Target, the YlbF/YmcA-family control of competence regulator ComK from Anaerosporobacter: MSDIEFQMKNLVNSIKQSNEYNQYQRLYGEIGENEKLLTRLNEFRMRSFQIQLDQEENSIGICKSLREEFKDILMLPSVQEFLIAEQRVNTTLRDINHYIWDNIEMNVDFI

Starting design, a 74-residue minibinder: SSPLVTAVLNYFGGGMSLPNLMKVAKDWAEENGVSEDLVDLMGYKVYKESKKYNMSEEQAEELAEELEEKLLAQ

The predicted pose of the binder on its target:
Amino acid sequence: MSDIEFQMKNLVNSIKQSNEYNQYQRLYGEIGENEKLLTRLNEFRMRSFQIQLDQEENSIGICKSLREEFKDILMLPSVQEFLIAEQRVNTTLRDINHYIWDNIEMNVDFI
Amino acid sequence: SSPLVTAVLNYFGGGMSLPNLMKVAKDWAEENGVSEDLVDLMGYKVYKESKKYNMSEEQAEELAEELEEKLLAQ
Repeated sequence: MSDIEFQMKNLVNSIKQSNEYNQYQRLYGEIGENEKLLTRLNEFRMRSFQIQLDQEENSIGICKSLREEFKDILMLPSVQEFLIAEQRVNTTLRDINHYIWDNIEMNVDFI
Repeated sequence: SSPLVTAVLNYFGGGMSLPNLMKVAKDWAEENGVSEDLVDLMGYKVYKESKKYNMSEEQAEELAEELEEKLLAQ
């Protein structure tokens, strides 16, 4: 499948050349120069992820409490910009996956 | 109920993204001896089912429970 492999490499190169990907990588690197900030940011990201895994009707209050707890880092422009870039990259990856699944038919009745 | 069924239901309800669902599903699969390839096909099925019109909460629950049962039977 040399044609598929070639197209996958071109797709990955296009993602790597995107503004959102490069901003994501640059901002994460800049934040990582401050180990205490990086550690606290990653705690916020993990806690946010866990809330999504556990989500029920009371999630709004839990999310507000989490954002208040981490307000000190969430006020920083670099963190704000990083989280926006991260969401944009995640959206791009999600859109690619949806495009593939929307256009490839597979029978999965056995599961 | 199980972590997998809960995650699938949250996905159908719009409270969980597909990548987060797949994270839960892969952790569940590791704990239950279900192959990663089968979990990837499960993700495909769940996505295609979410595109169907008018799925009720009852239909979603039945789908999620049947899905887990079939995966464990493999």

The site includes two helical patches on the target, F49/Q52/L53 and H98/W101/D102, and its terminal loop, I104 to I111. Binder residues M16, N20 and K23 meet the first patch, while the binder's third helix lies along the second patch and the loop.

Every structure and binding outcome here comes from prediction, not measurement. Each round makes substitutions in the parent, the best binder so far, and is judged against it.

## Round 1: G43I

What happens when a glycine in the binder's third helix becomes isoleucine?

Result: Predicted affinity rises sharply, and this design becomes the parent. G43 only grazes target W101, whereas I43 packs against it, plausibly filling a gap and steadying the helix. The binder also shifts, losing a few contacts while its first helix gains others with target Q52, L53 and R94.

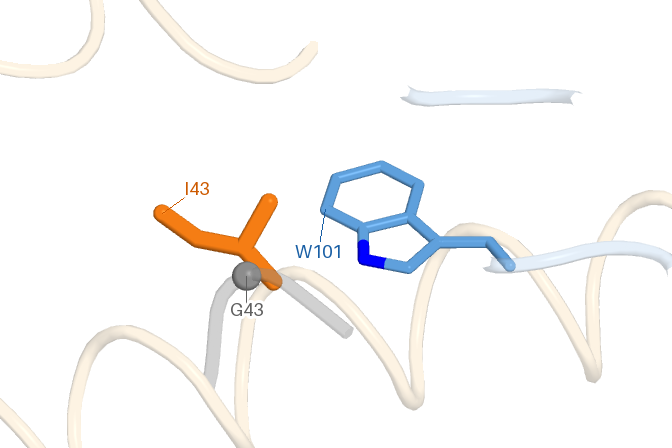
G43I beside target W101, with the old residue gray, the new orange and the target blue. Dashes in these pictures mark polar contacts in a single prediction; some don't hold up in repeat predictions, and the text doesn't count them.

## Round 2: G15K

Does lysine in place of a loop glycine make a difference?

Result: Predicted affinity holds steady, and the parent stays. Either residue hydrogen-bonds to target Q52 through its own backbone, which needs no particular side chain.

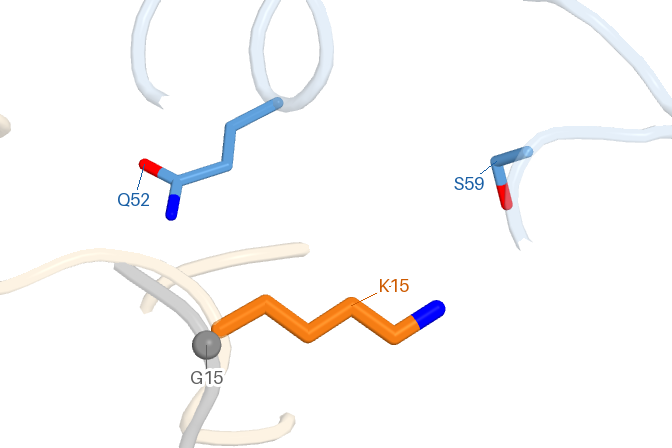
G15K with target Q52 and S59.

## Round 3: N10K, Y11F

How does the first helix take a new lysine and the removal of a tyrosine hydroxyl?

Result: The design is far less likely to bind, by the model, and is dropped. In the parent, N10 hydrogen-bonds to the backbone of target Q52, and Y11 to target N97 and H98. Phenylalanine cannot make those side-chain bonds, but the variant has no reliable placement, and either substitution could be responsible.

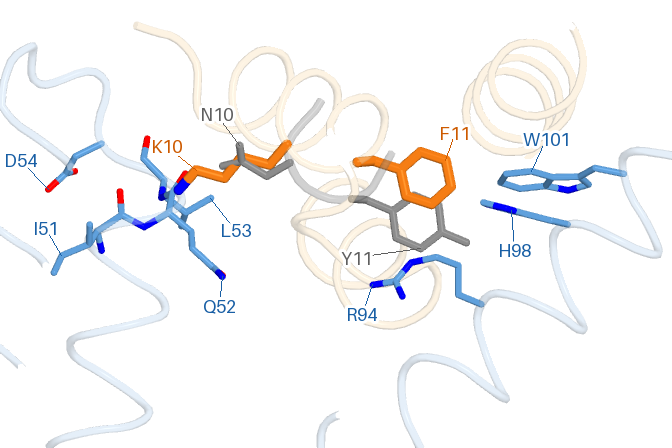
N10K and Y11F laid onto the parent's pose, near target Q52, R94, H98 and W101.

## Round 4: G15H, Y44I, K45W

What follows from a loop histidine plus isoleucine and tryptophan in the third helix?

Result: Predicted affinity falls steeply, so the parent remains. Binder Y44 and K45 pack against the target's terminal loop and hydrogen-bond to its backbone. Losing that grip may explain why the variant cannot be placed with confidence.

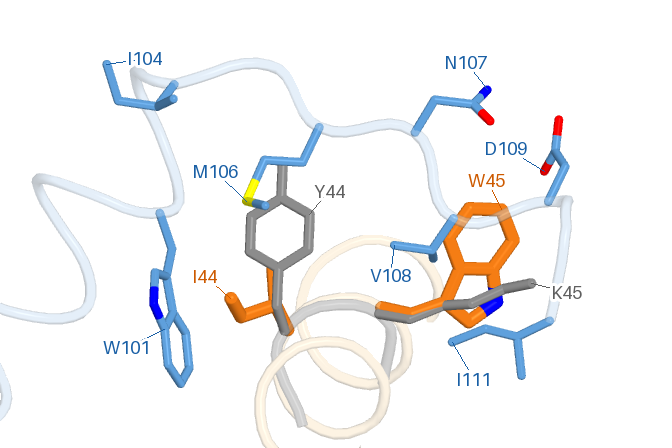
Y44I and K45W with target W101, I104, M106, V108 and I111.

## Round 5: M16W, N20V

How do tryptophan and valine fare opposite target F49?

Result: The variant is predicted to bind more weakly and is set aside. Both positions still touch F49, and W16 adds contacts with target Q52 and L53. However, binder N10 and G15 lose their hydrogen bonds to Q52, and binder V24 leaves L53, suggesting that the large ring displaces its neighbours.

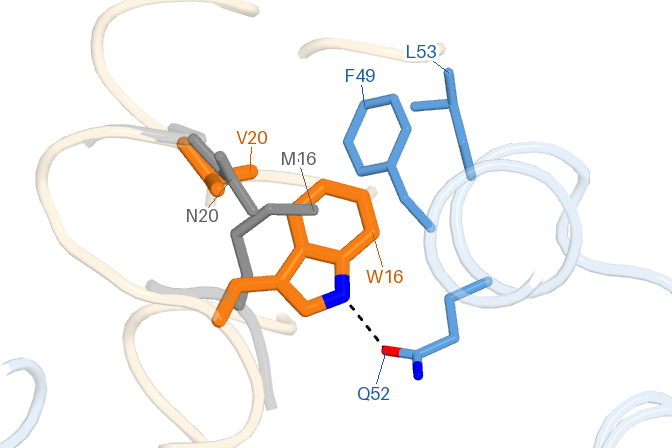
M16W and N20V with target F49, Q52 and L53.

## Round 6: F12W, L67I

Does reshaping two hydrophobic side chains in the first and fourth helices matter?

Result: Predicted binding is about the same, leaving the parent in place. Position 12 goes from skimming target W101 to skimming H98. Binder I67 and K70 now rest against target I111, apparently to little effect.

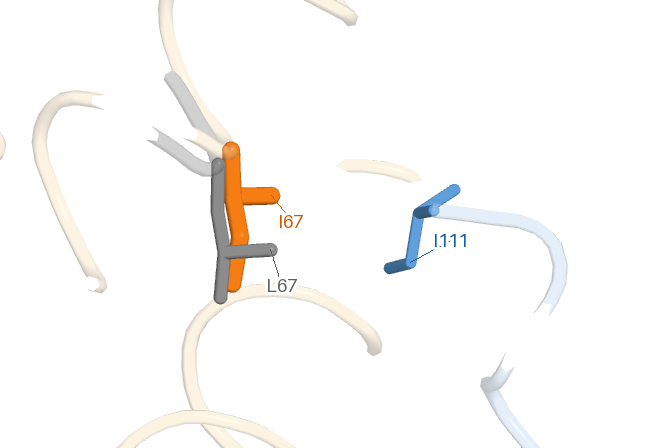
L67I beside target I111.

## Round 7: N10F, G15K, A60I

What if the loop lysine returns, with phenylalanine in the first helix and isoleucine in the fourth?

Result: This design is predicted to bind more tightly, and all three substitutions carry forward. F10 gives up a hydrogen bond for packing against target Q52 and Q55, K15 keeps the backbone bond to Q52, and position 60 still makes no lasting contact. Binder K48 gains a bond to the backbone of target D102. No single substitution can take the credit.

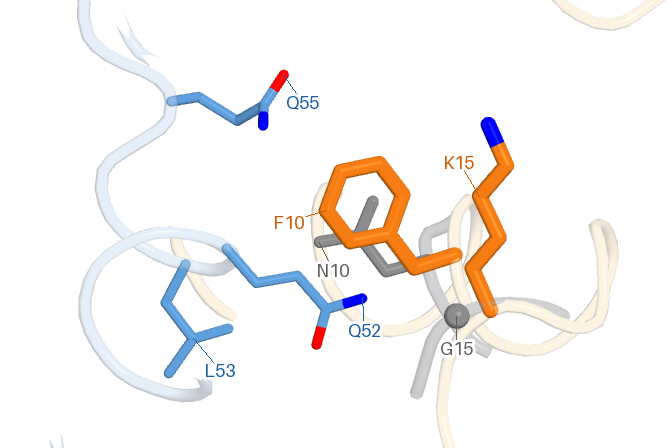
N10F and G15K with target Q52, L53 and Q55.

## Round 8: Y47W

What does a larger aromatic ring do at this third-helix position?

Result: Little changes in predicted affinity, and the parent keeps Y47. Tryptophan stops packing against target D102 but still hydrogen-bonds to it and covers target H98 and W101, so either ring seems adequate.

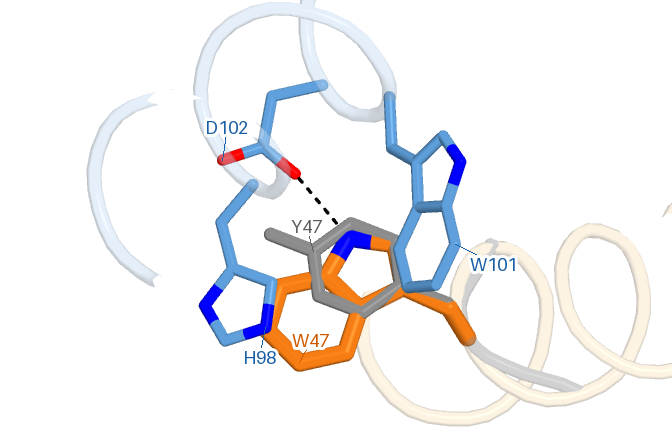
Y47W with target H98, W101 and D102.

## Round 9: F10N

What happens if position 10 reverts to asparagine?

Result: The variant is predicted to bind about equally well, and F10 stays. Packing against target Q52 and Q55 gives way to the earlier hydrogen bond. Phenylalanine alone therefore seems not to explain round 7.

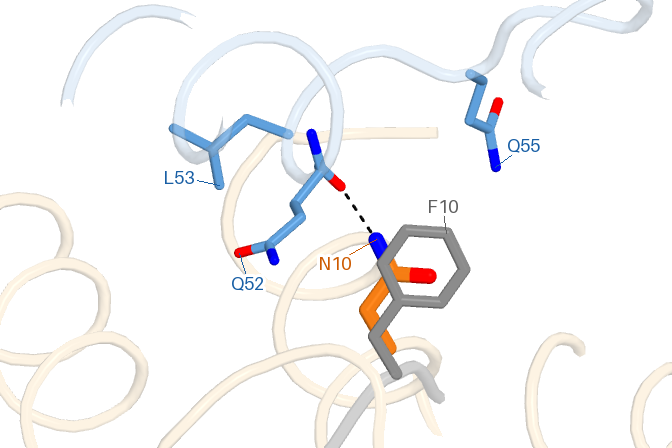
F10N with target Q52, L53 and Q55.

## Round 10: L71A

Does trimming a leucine in the fourth helix change anything?

Result: Predicted affinity is essentially level, and the parent is retained. L71 only brushes target I111, so alanine probably has little to lose.

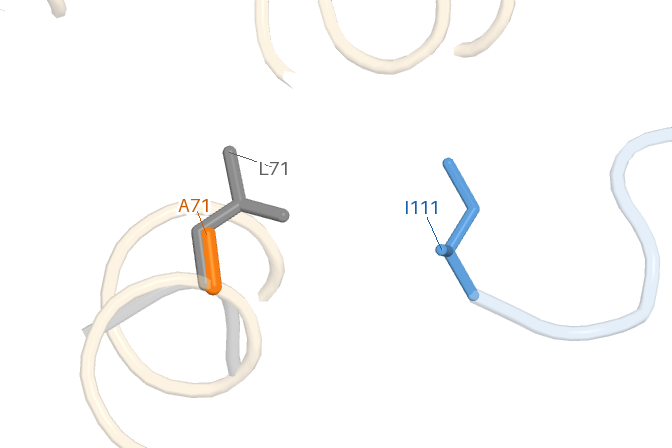
L71A near target I111.

## Round 11: Y11Q, L38F

What comes of removing a ring from the first helix and adding one to the third?

Result: The design is predicted to bind far worse and is discarded. Q11 retains contact with target R94 and a hydrogen bond to H98, but loses tyrosine's packing against H98 and W101 and its bond to N97. F38 meets target F110 as leucine does, making Y11Q the likelier, though unproven, cause.

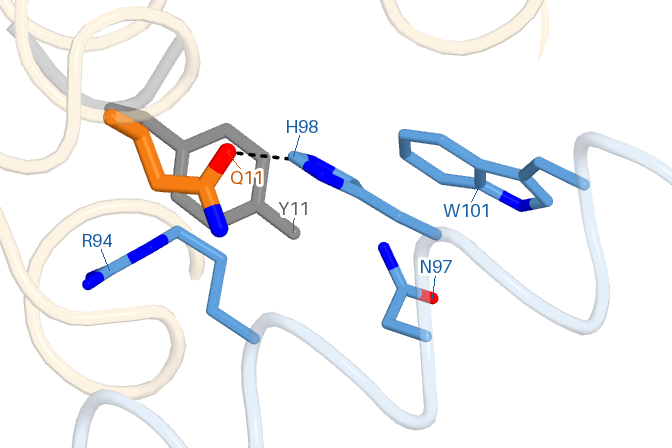
Y11Q with target R94, N97, H98 and W101.

## Round 12: F12L, M22Q

How about a smaller side chain in the first helix and a polar one in the second?

Result: Predicted affinity rises, and both substitutions enter the parent. F12 lightly touches target H98 and W101, L12 only H98, and neither residue at 22 holds a target contact. The contacts do not explain this gain.

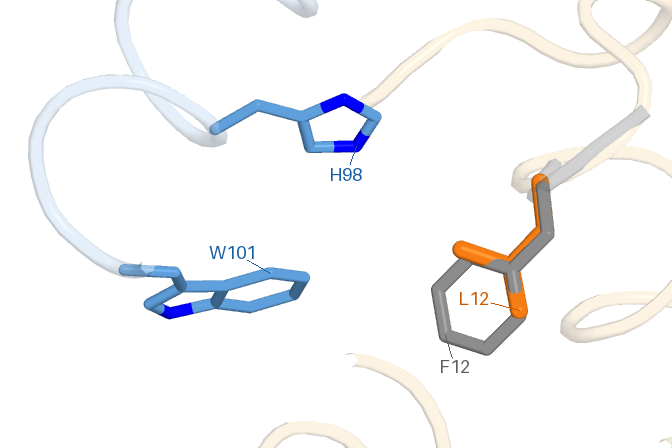
F12L near target H98 and W101.

## Round 13: Y44L, Y47V

What if two tyrosines in the third helix become aliphatic?

Result: Much weaker binding is predicted, and the parent stands. L44 keeps target W101 and V108 but loses packing against M106 and the backbone bonds to I104 and M106. V47 keeps target W101 but loses H98 and D102. Binder M16 and L38 shed contacts too. Hydrophobicity seems insufficient without the tyrosines' reach and hydrogen bonding.

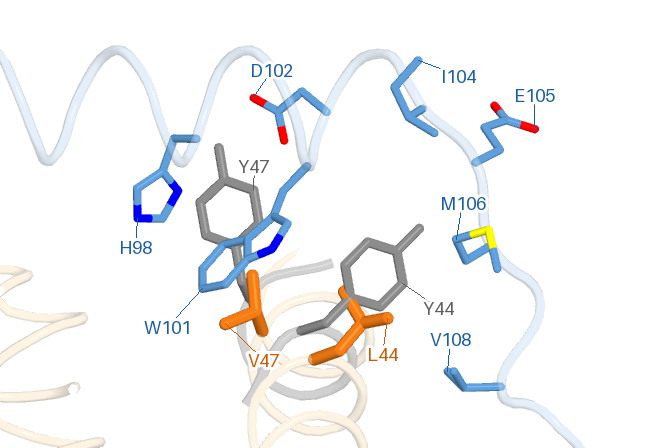
Y44L and Y47V with target H98, W101, D102, I104, M106 and V108.

## Round 14: L12Q, I43W, K45I

How does glutamine in the first helix combine with tryptophan and isoleucine in the third?

Result: Predicted affinity falls a long way, and none is kept. Q12 remains marginal, and W43 still meets target W101. I45 touches target V108 but loses I111 and lysine's bonds to both backbones. Binder Y11, L38 and Y44 each lose a contact, although L41 and K70 reach target I111. The missing bonds, crowding by W43, or both may be responsible.

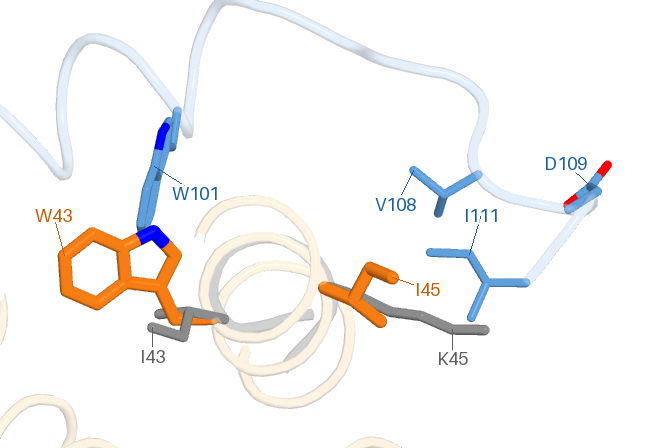
K45I and I43W with target W101, V108, D109 and I111.

## Round 15: N20E, I43E, Y47F

What do two interface glutamates and one less hydroxyl do?

Result: By the model, binding is about as likely as before, so the parent continues. E20 still packs against target F49, and E43 against W101, presumably through their methylene groups. F47 keeps tyrosine's packing without the hydrogen bond to target D102, suggesting that the ring matters more.

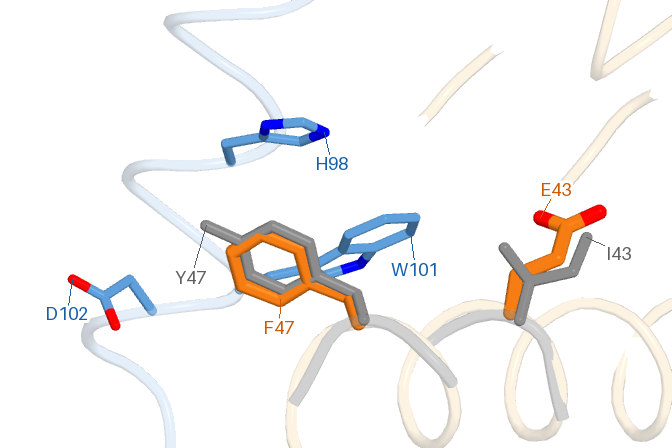
Y47F and I43E with target H98, W101 and D102.

## Round 16: Y44P, Y47N

How does the third helix respond to proline and asparagine?

Result: The model makes binding far less likely, and the variant is rejected. No dependable bound arrangement emerges. The substitutions remove both tyrosine rings from target W101 and Y44's bonds to the target loop, and proline may also distort the helix.

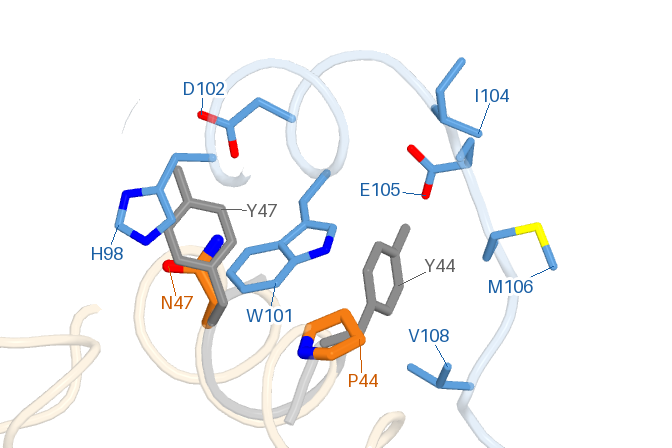
Y44P and Y47N with target H98, W101, D102 and M106.

## What this target wants

The best design carries N10F, F12L, G15K, M22Q, G43I and A60I. It is predicted to bind far better than the starting design, with a confidently modelled interface.

Final sequence: SSPLVTAVLFYLGGKMSLPNLQKVAKDWAEENGVSEDLVDLMIYKVYKESKKYNMSEEQIEELAEELEEKLLAQ

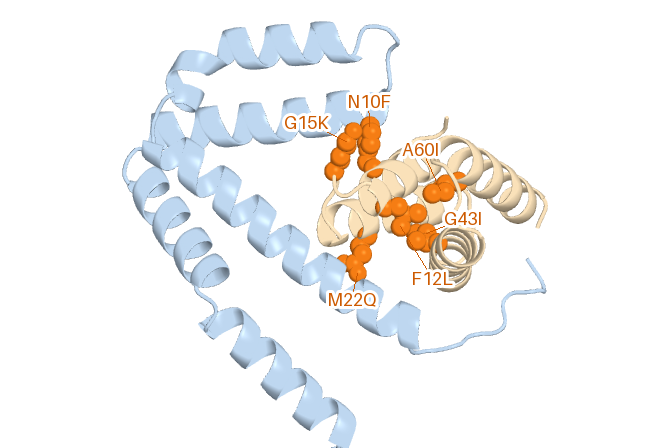
The final complex, with the target pale blue, the binder pale orange and side chains changed from the start as orange spheres.

The predictions favor surrounding target W101 with binder positions 11, 43, 44 and 47. Tyrosine suits 11 and 44, where it both packs and hydrogen-bonds. Position 47 appears to need an aromatic ring, with tyrosine, tryptophan and phenylalanine all tolerated. Position 43 benefits from a medium-sized side chain, which apparently need not be hydrophobic.

Along the target's terminal loop, the predictions favor hydrogen-bond donors that reach its backbone, as binder Y44 and K45 do, beside leucines at 38 and 41 against target F110. Binder positions 15, 67 and 71 look more forgiving, and 10 accepts asparagine or phenylalanine.

They disfavor replacing binder Y11, Y44 or K45, removing the ring at 47, and placing tryptophan at 16 or 43. These cautions all come from combined substitutions, so each position's share remains an inference.